# Nanobody replacements at the surface of an IrrE N-terminal-like domain

The surface covered by the binder belongs to an IrrE N-terminal-like domain-containing protein from Brevibacterium. It comprises largely hydrophobic strands, the loops beside them, and a further loop leading into a helix. All structures and outcomes described here are computed predictions, and none comes from an assay.

Target sequence: MKNLFALAESKGIKVQEVQLRAFRGFYVKEVKIIVVSSLLNTAQKRTTLAHELGHAHYGDEAVLDQPMHEWQERRADEWAAQFLIAPQQYAEAESLHGPHPGAIAQHLNVTRELTEVWQTLIRKAA

Starting nanobody (VHH): QVQLVESGGGLVQAEGSLRLSCLVSGDTGNWLSMGWYRQAPGKQREFVARIFGDGFKVYADSVRGRFTISKDNSKKTLYLQMGSLQPEDTAVYYCRLDSRRTYWGQGTQVTVSS

Structure prediction before any mutation:
């Protein structure tokens, strides 16, 4: 959380926690606000904030084209995975727990889904 | 087919008030947010206000305190109450709905005379 809040501050982005039942979070580019659901656990909050900072990094806006929307979501996830998961941290977690994304995610305090994004990225880079 | 139809625009004198409406028709499915944007002659379209499904509202700094966004789910209508209008508020105002897709209305002209 410290590195994420520092990044948001450096970009002039306000981060707010609000009770959201239908969404984990969102980024409002026009006023530089990220909202994260107060209902999330710590791993989910970390992952959600990084994902929304990924949208901020790319300057994403809503689009009509569904394939373009899906691409924006994927690259925000990939950005979040690379920001939150350093190769050394991943290697340490894998050596302790095996290549199981759930156990690694718990060790890294991120979501299982984000760990799977990381694993896919490293396979493509090989 | 989803359609957004704005109404309530017109000519109003400075310091006046105006209420815009946006009627949503068609099957929108689940949606994230609805909002208002505006475009003045020679300028790019800019954000005015946005309301999310959970009721969270966001405003551009230029309209905060003067404009109020609201929705009536039973009437499928989005509102923008505009107060203390100034000539710089003159623009075409567009309704936007964000779901799995983004939908725009055709716009309604607001003209504020000094």
């Amino acid at each position: 959380m410290k590195n994420l809040f520092a990044l948001a501050e450096s970009k002039g982005i306000k981060v707010q926690e609000v009770q959201l039942r239908a969404f984990r979070g969102f980024y409002v580019k026009e006023v530089k606000i990220i909202v994260v659901s107060s209902l999330l656990n710590t791993a989910q909050k970390r992952t959600t904030l990084a994902h929304e900072l990924g949208h901020a990094h790319y300057g994403d806006e809503a689009v009509l084209d569904q394939p373009m929307h899906e691409w924006q979501e994927r690259r925000a996830d990939e950005w979040a995975a690379q920001f939150l998961i350093a190769p050394q941290q991943y290697a340490e977690a894998e050596s302790l727990h095996g290549p199981h994304p759930g156990a690694i995610a718990q060790h890294l305090n991120v979501t299982r889904e984000l760990t799977e994004v990381w694993q896919t990225l490293i396979r493509k880079a090989a | 087919q989803v359609q957004l139809v704005e109404s309530g625009g017109g000519l109003v004198q400075a310091e006046g008030s105006l209420r815009l409406s946006c009627l949503v028709s068609g099957d929108t499915g689940n949606w994230l947010s609805m909002g208002w944007y505006r475009q003045a002659p020679g300028k790019q379209r800019e954000f005015v206000a946005r309301i999310f499904g959970d009721g969270f509202k966001v405003y551009a700094d230029s309209v905060r305190g003067r404009f109020t966004i609201s929705k009536d789910n039973s009437k499928k209508t989005l509102y923008l109450q505009m107060g203390s209008l100034q000539p710089e508020d003159t623009a075409v105002y567009y309704c936007r709905l964000d779901s799995r897709r983004t939908y725009w209305g055709q716009g309604t002209q607001v003209t504020v005379s000094s």

Residues are numbered sequentially along each chain, without an antibody numbering scheme. Each mutant is made from the running best and compared with it. The starting design fills that role first, although it cannot be placed on the target with confidence.

## 1. D54→S

The binder's D54, in CDR2, has no dependable contacts when it is replaced by serine. The predicted effect is neutral. Removing the charge leaves the placement uncertain, and the starting design is retained.

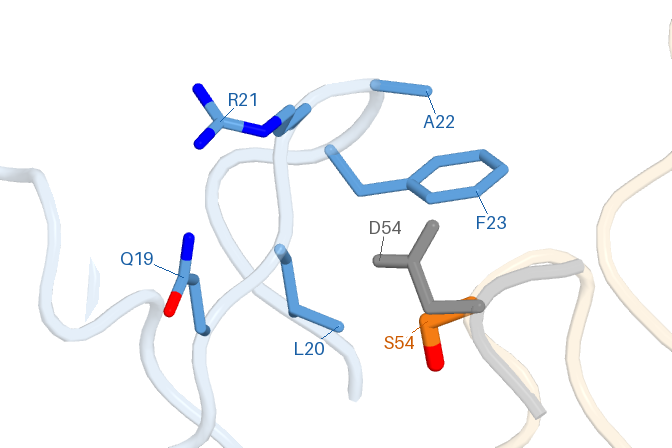
D54→S near target L20, R21, A22 and F23, with the old side chain gray, the new one orange and target residues blue. Here and below, any dashes link polar atoms that lie close in one sampled model; only those that persist from model to model count as bonds in the text.

## 2. V58→P

Proline replaces V58, another CDR2 residue without established partners. This mutant is inferior by the score and is dropped. Its binding mode is also unresolved, so contacts offer no explanation, though proline may distort the backbone by restricting rotation and removing an amide hydrogen.

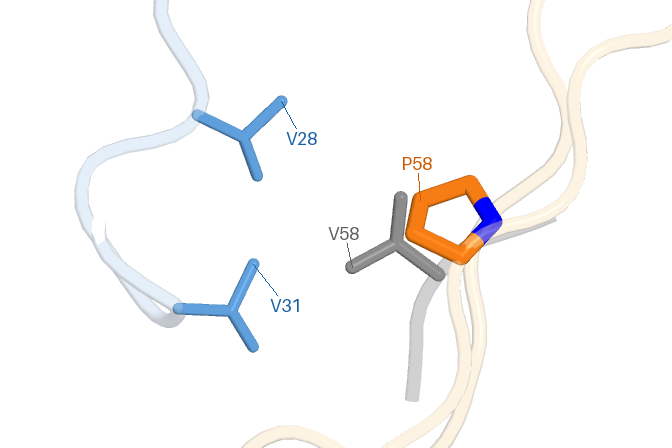
V58→P beside target V28 and V31.

## 3. F56→H

F56 of CDR2, whose contacts are likewise uncertain, becomes histidine. The predicted effect is negative, and phenylalanine stays. No reliable complex emerges, so a preference for the larger, more hydrophobic ring is only a conjecture.

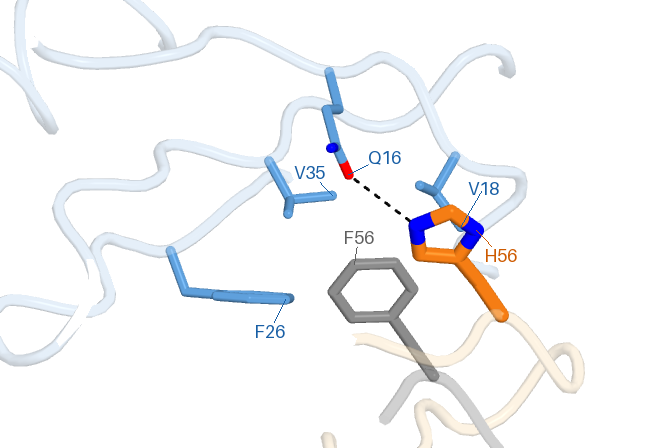
F56→H with target Q16, V18, F26 and V35.

## 4. R50→K

Lysine keeps the positive charge of the binder's R50, a CDR2 residue with no assignable partner so far. The mutant is level with the running best. K50 forms a modelled salt bridge with target E30, but this charge pair brings no overall advantage and the replacement is not kept.

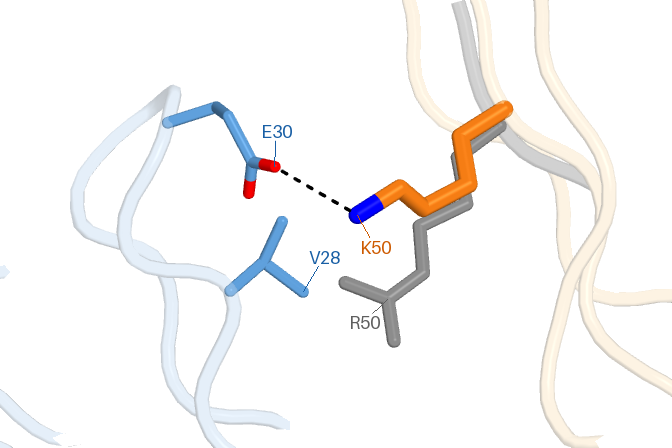
R50→K beside target V28 and E30.

## 5. R101→Y

In CDR3, tyrosine replaces R101, for which no contacts can be trusted. The prediction hardly moves. An aromatic ring here fails to settle the nanobody on the target, and the starting design remains the running best.

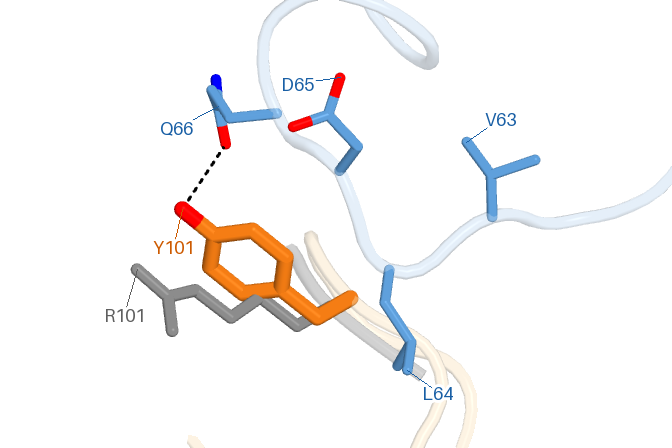
R101→Y near target V63, L64, D65 and Q66.

## 6. W31→Y

The CDR1 residue W31, with no defined place at the interface, is exchanged for a smaller aromatic. By the score, the two designs are equivalent. Y31 only grazes target F23, probably too lightly to matter, and is not adopted.

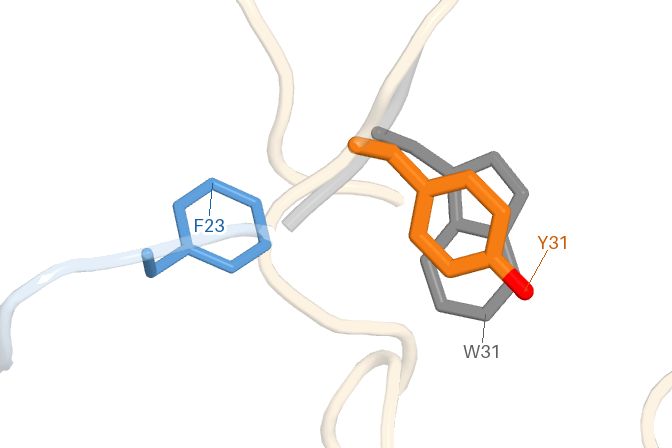
W31→Y next to target F23.

## 7. F52→Y + R100→G + T102→L

One replacement in CDR2 accompanies two in CDR3, and none of the original residues has reliable contacts. The predicted effect is strongly positive, making this mutant the running best.

The binder's Y52 now rests against F26 and V28 on the target's strands, while L102 lies against the target loop at A62, V63 and L64. G100 merely brushes target D65, Q66 and H69. Leucine offers more nonpolar surface than threonine, and glycine may relieve crowding near the helix. Because the replacements arrive together, however, the gain cannot be assigned to any one of them.

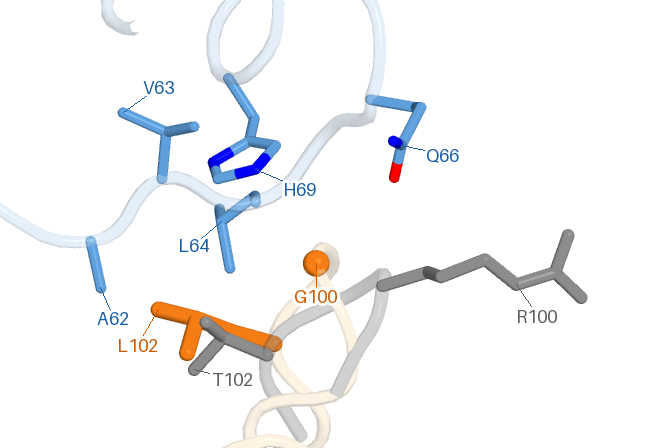
T102→L + R100→G with target A62, V63, L64, Q66 and H69.

## 8. D54→E

In the running best, the binder's D54 sits against target L20, A22 and F23. Lengthening it to glutamate has a negative predicted effect, so aspartate is retained.

E54 contacts target L20 and R21 and hydrogen-bonds to the backbone of R21 and A22. It gives up the packing on A22 and F23, however, and a hydrogen bond between the binder's framework Y37 and target E30 disappears. The longer side chain may fit this loop less well despite its new bonds.

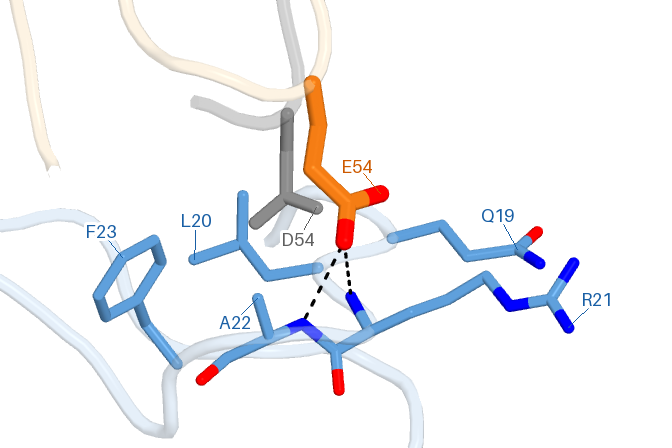
D54→E beside target L20, R21, A22 and F23.

## 9. L32→S + Y52→F + F56→I

These binder positions all meet hydrophobic target residues: L32 touches F23, Y52 touches F26 and V28, and F56 covers V18, F26 and V35. The mutant is far inferior by the score and is discarded.

The complex can no longer be modelled with confidence. Losing a leucine, a hydroxyl and an aromatic ring at once plausibly undermines the packing, but their separate shares are unknown.

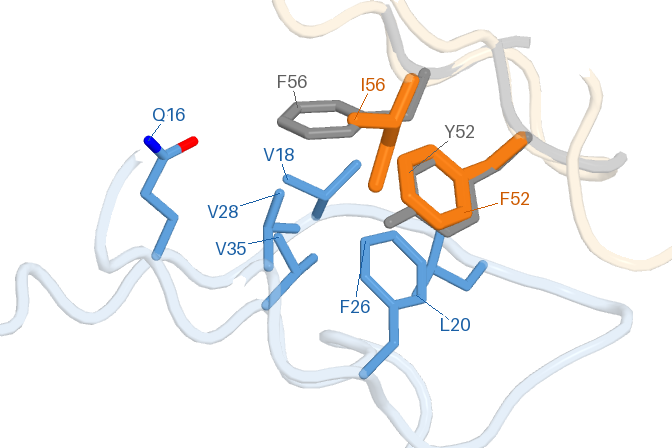
F56→I + Y52→F, laid onto the earlier design's pose, with target V18, F26, V28 and V35.

## 10. R101→Y

This replacement recurs in the remodelled CDR3, where R101 lightly touches target V63, L64 and Q66. The predicted effect is neutral, and the running best stands. Y101 leans on target Q66 and the binder's F56 gains contact with target I33, without net benefit. The positive charge at position 101 thus appears dispensable.

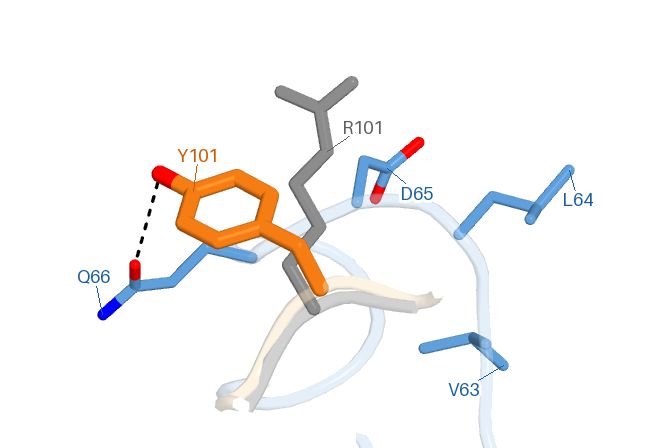
R101→Y with target V63, L64, D65 and Q66.

## 11. R101→K

The same arginine, at the fringe of target V63, L64 and Q66, becomes lysine. A strongly negative predicted effect follows, and the mutant is set aside. Its placement on the target is unreliable. The contacts do not explain this, since arginine contributes little packing and the very different tyrosine is tolerated.

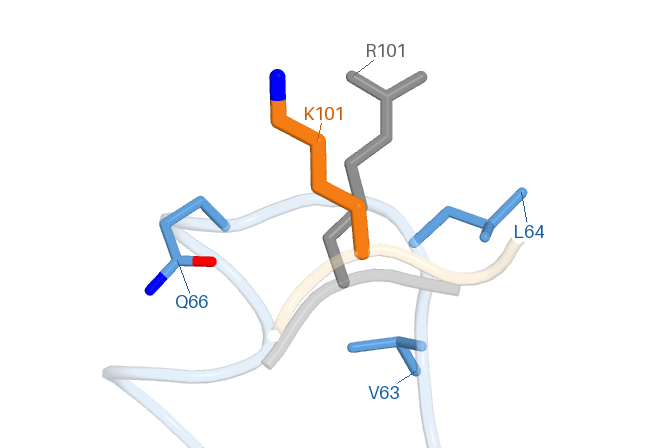
R101→K near target V63, L64 and Q66.

## 12. Y59→L

Leucine replaces Y59, a CDR2 residue in only marginal contact with target V31. The mutant is neither superior nor inferior by the score and is not carried forward. L59 makes the same glancing contact, suggesting that this position is peripheral.

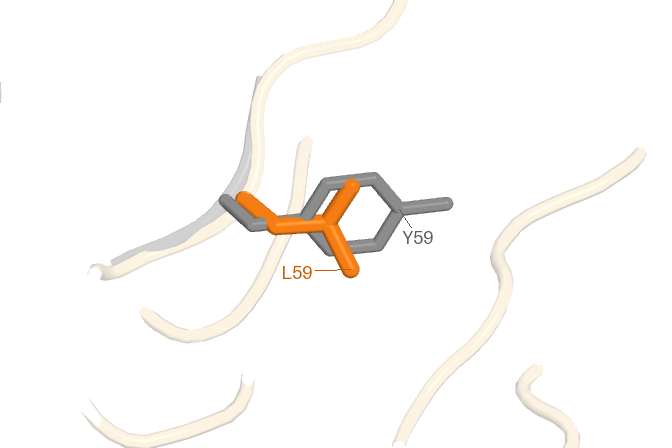
Y59→L, with no target residue close enough to be drawn.

## 13. L102→I

The binder's L102, which packs against target A62, V63 and L64, is changed to its isomer. The predicted effect is severely negative, so leucine stays. No dependable binding mode survives. As the two residues are equal in size and similarly hydrophobic, shape is the likely cause: isoleucine branches next to the backbone, as the original threonine does, and may obstruct a close approach to the loop.

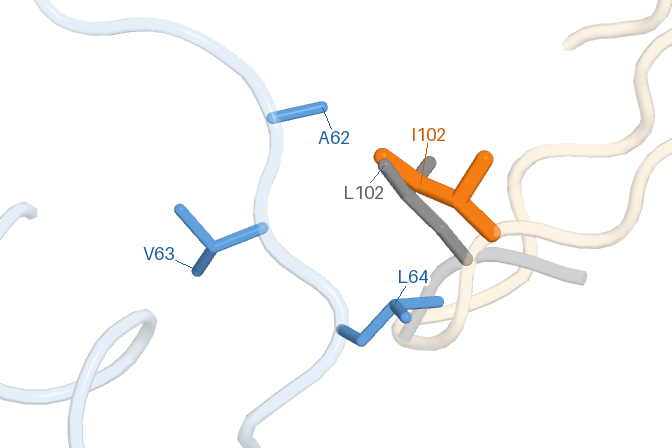
L102→I beside target A62, V63 and L64.

## 14. Y52→V

Valine replaces the binder's Y52, whose ring lies on target F26 and V28. By the score this mutant is greatly inferior, and it is rejected. Its orientation on the target becomes uncertain, probably because valine is too short to span the same surface. A ring alone may not suffice either, since the designs with F52 also lack a reliable placement, though they differ at other positions.

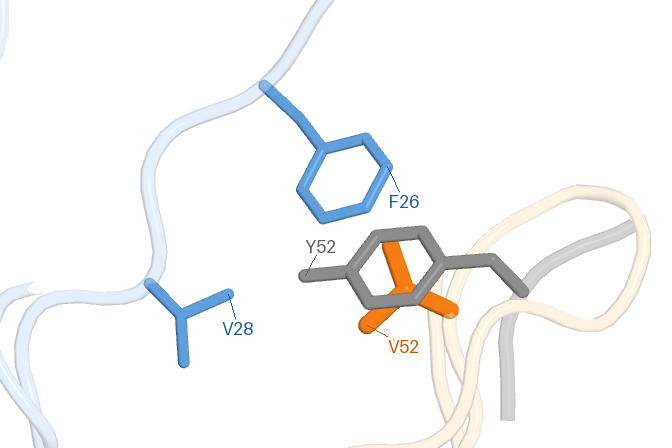
Y52→V with target F26 and V28.

## 15. L32→F

In CDR1, phenylalanine replaces L32, which contacts target F23. The predicted effect is positive, and the mutant becomes the running best.

F32 reaches both F23 and F26 of the target, while the binder's F56 picks up target I33. The larger ring probably fills out an aromatic cluster at the interface. The hydrogen bond from binder Y37 to target E30 is lost, so that bond does not seem essential.

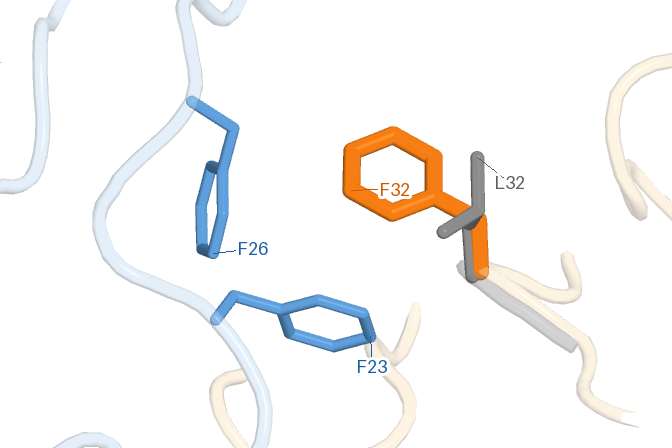
L32→F beside target F23 and F26.

## 16. R101→G

The binder's R101, now skimming target V63, L64 and D65, is replaced by glycine. This mutant is superior by the score and takes over as the running best.

G101 itself makes only faint contact with target V63 through Q66. Its neighbour L102, however, gains a backbone-to-backbone hydrogen bond with target L64, and the bond between binder Y37 and target E30 returns. Glycine may allow CDR3 to settle against the loop in a way that arginine, tyrosine and lysine do not.

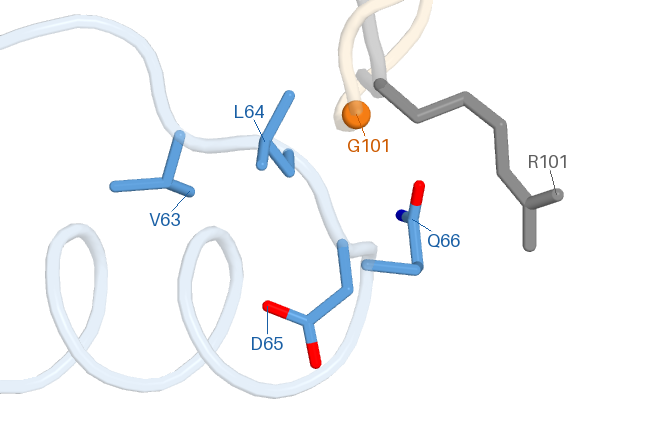
R101→G with target V63, L64, D65 and Q66.

## 17. F56→Y

A hydroxyl is added to the binder's F56, which covers target V18, F26 and V35. The predicted effect is negligible, and phenylalanine is retained.

Y56 preserves that packing and hydrogen-bonds to target Q16, while the binder's D54 gains a bond to the backbone of target A22. These bonds may only repay the cost of displacing water from the polar groups.

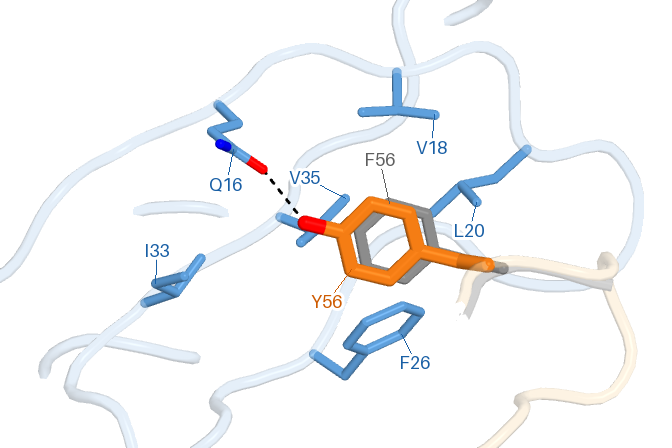
F56→Y with target Q16, V18, F26 and V35.

## What the target wants from a binder

The best design overall is mutant 16, carrying L32→F + F52→Y + R100→G + R101→G + T102→L. It is far superior to the starting design by the score, and its interface is predicted with confidence.

Final sequence: QVQLVESGGGLVQAEGSLRLSCLVSGDTGNWFSMGWYRQAPGKQREFVARIYGDGFKVYADSVRGRFTISKDNSKKTLYLQMGSLQPEDTAVYYCRLDSGGLYWGQGTQVTVSS

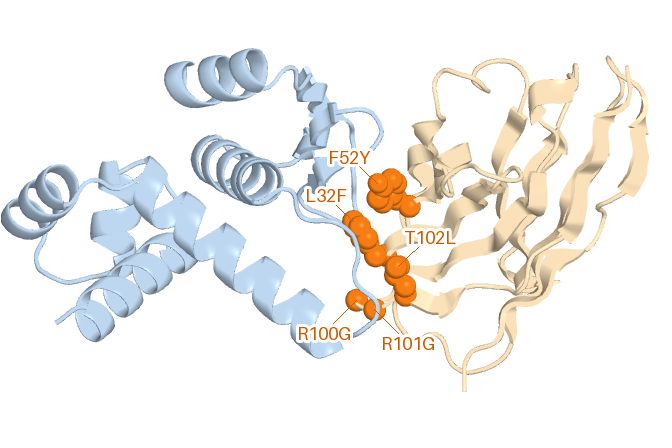
The whole final complex, with the target pale blue, the binder pale orange and side chains that differ from the start shown as orange spheres.

The predictions favor aromatic side chains over the target's hydrophobic strands and adjoining loop. The binder's F32 meets target F23 and F26, Y52 rests on F26, and phenylalanine or tyrosine at binder position 56 covers V18, F26 and V35. At the edges, binder V58 packs against target V28 and V31, and the short D54 fits against L20, A22 and F23. Target E30 is met by the binder's R50 salt bridge, Y37 hydrogen bond and F47 packing, although these partners are little tested.

In CDR3, the predictions favor leucine at position 102, packed on target A62, V63 and L64 and joined backbone to backbone with the latter two. Glycine is preferred at binder position 101, while G100 is supported only as part of a combined change.

The binder replacements to avoid are valine at 52, lysine at 101, isoleucine at 102, glutamate at 54 and the combination L32→S + Y52→F + F56→I. Histidine at 56 and proline at 58 are also disfavored, though only the starting background tests them. Overall, predicted binding seems to depend more on well-shaped hydrophobic packing and a closely fitting CDR3 backbone than on added side-chain hydrogen bonds.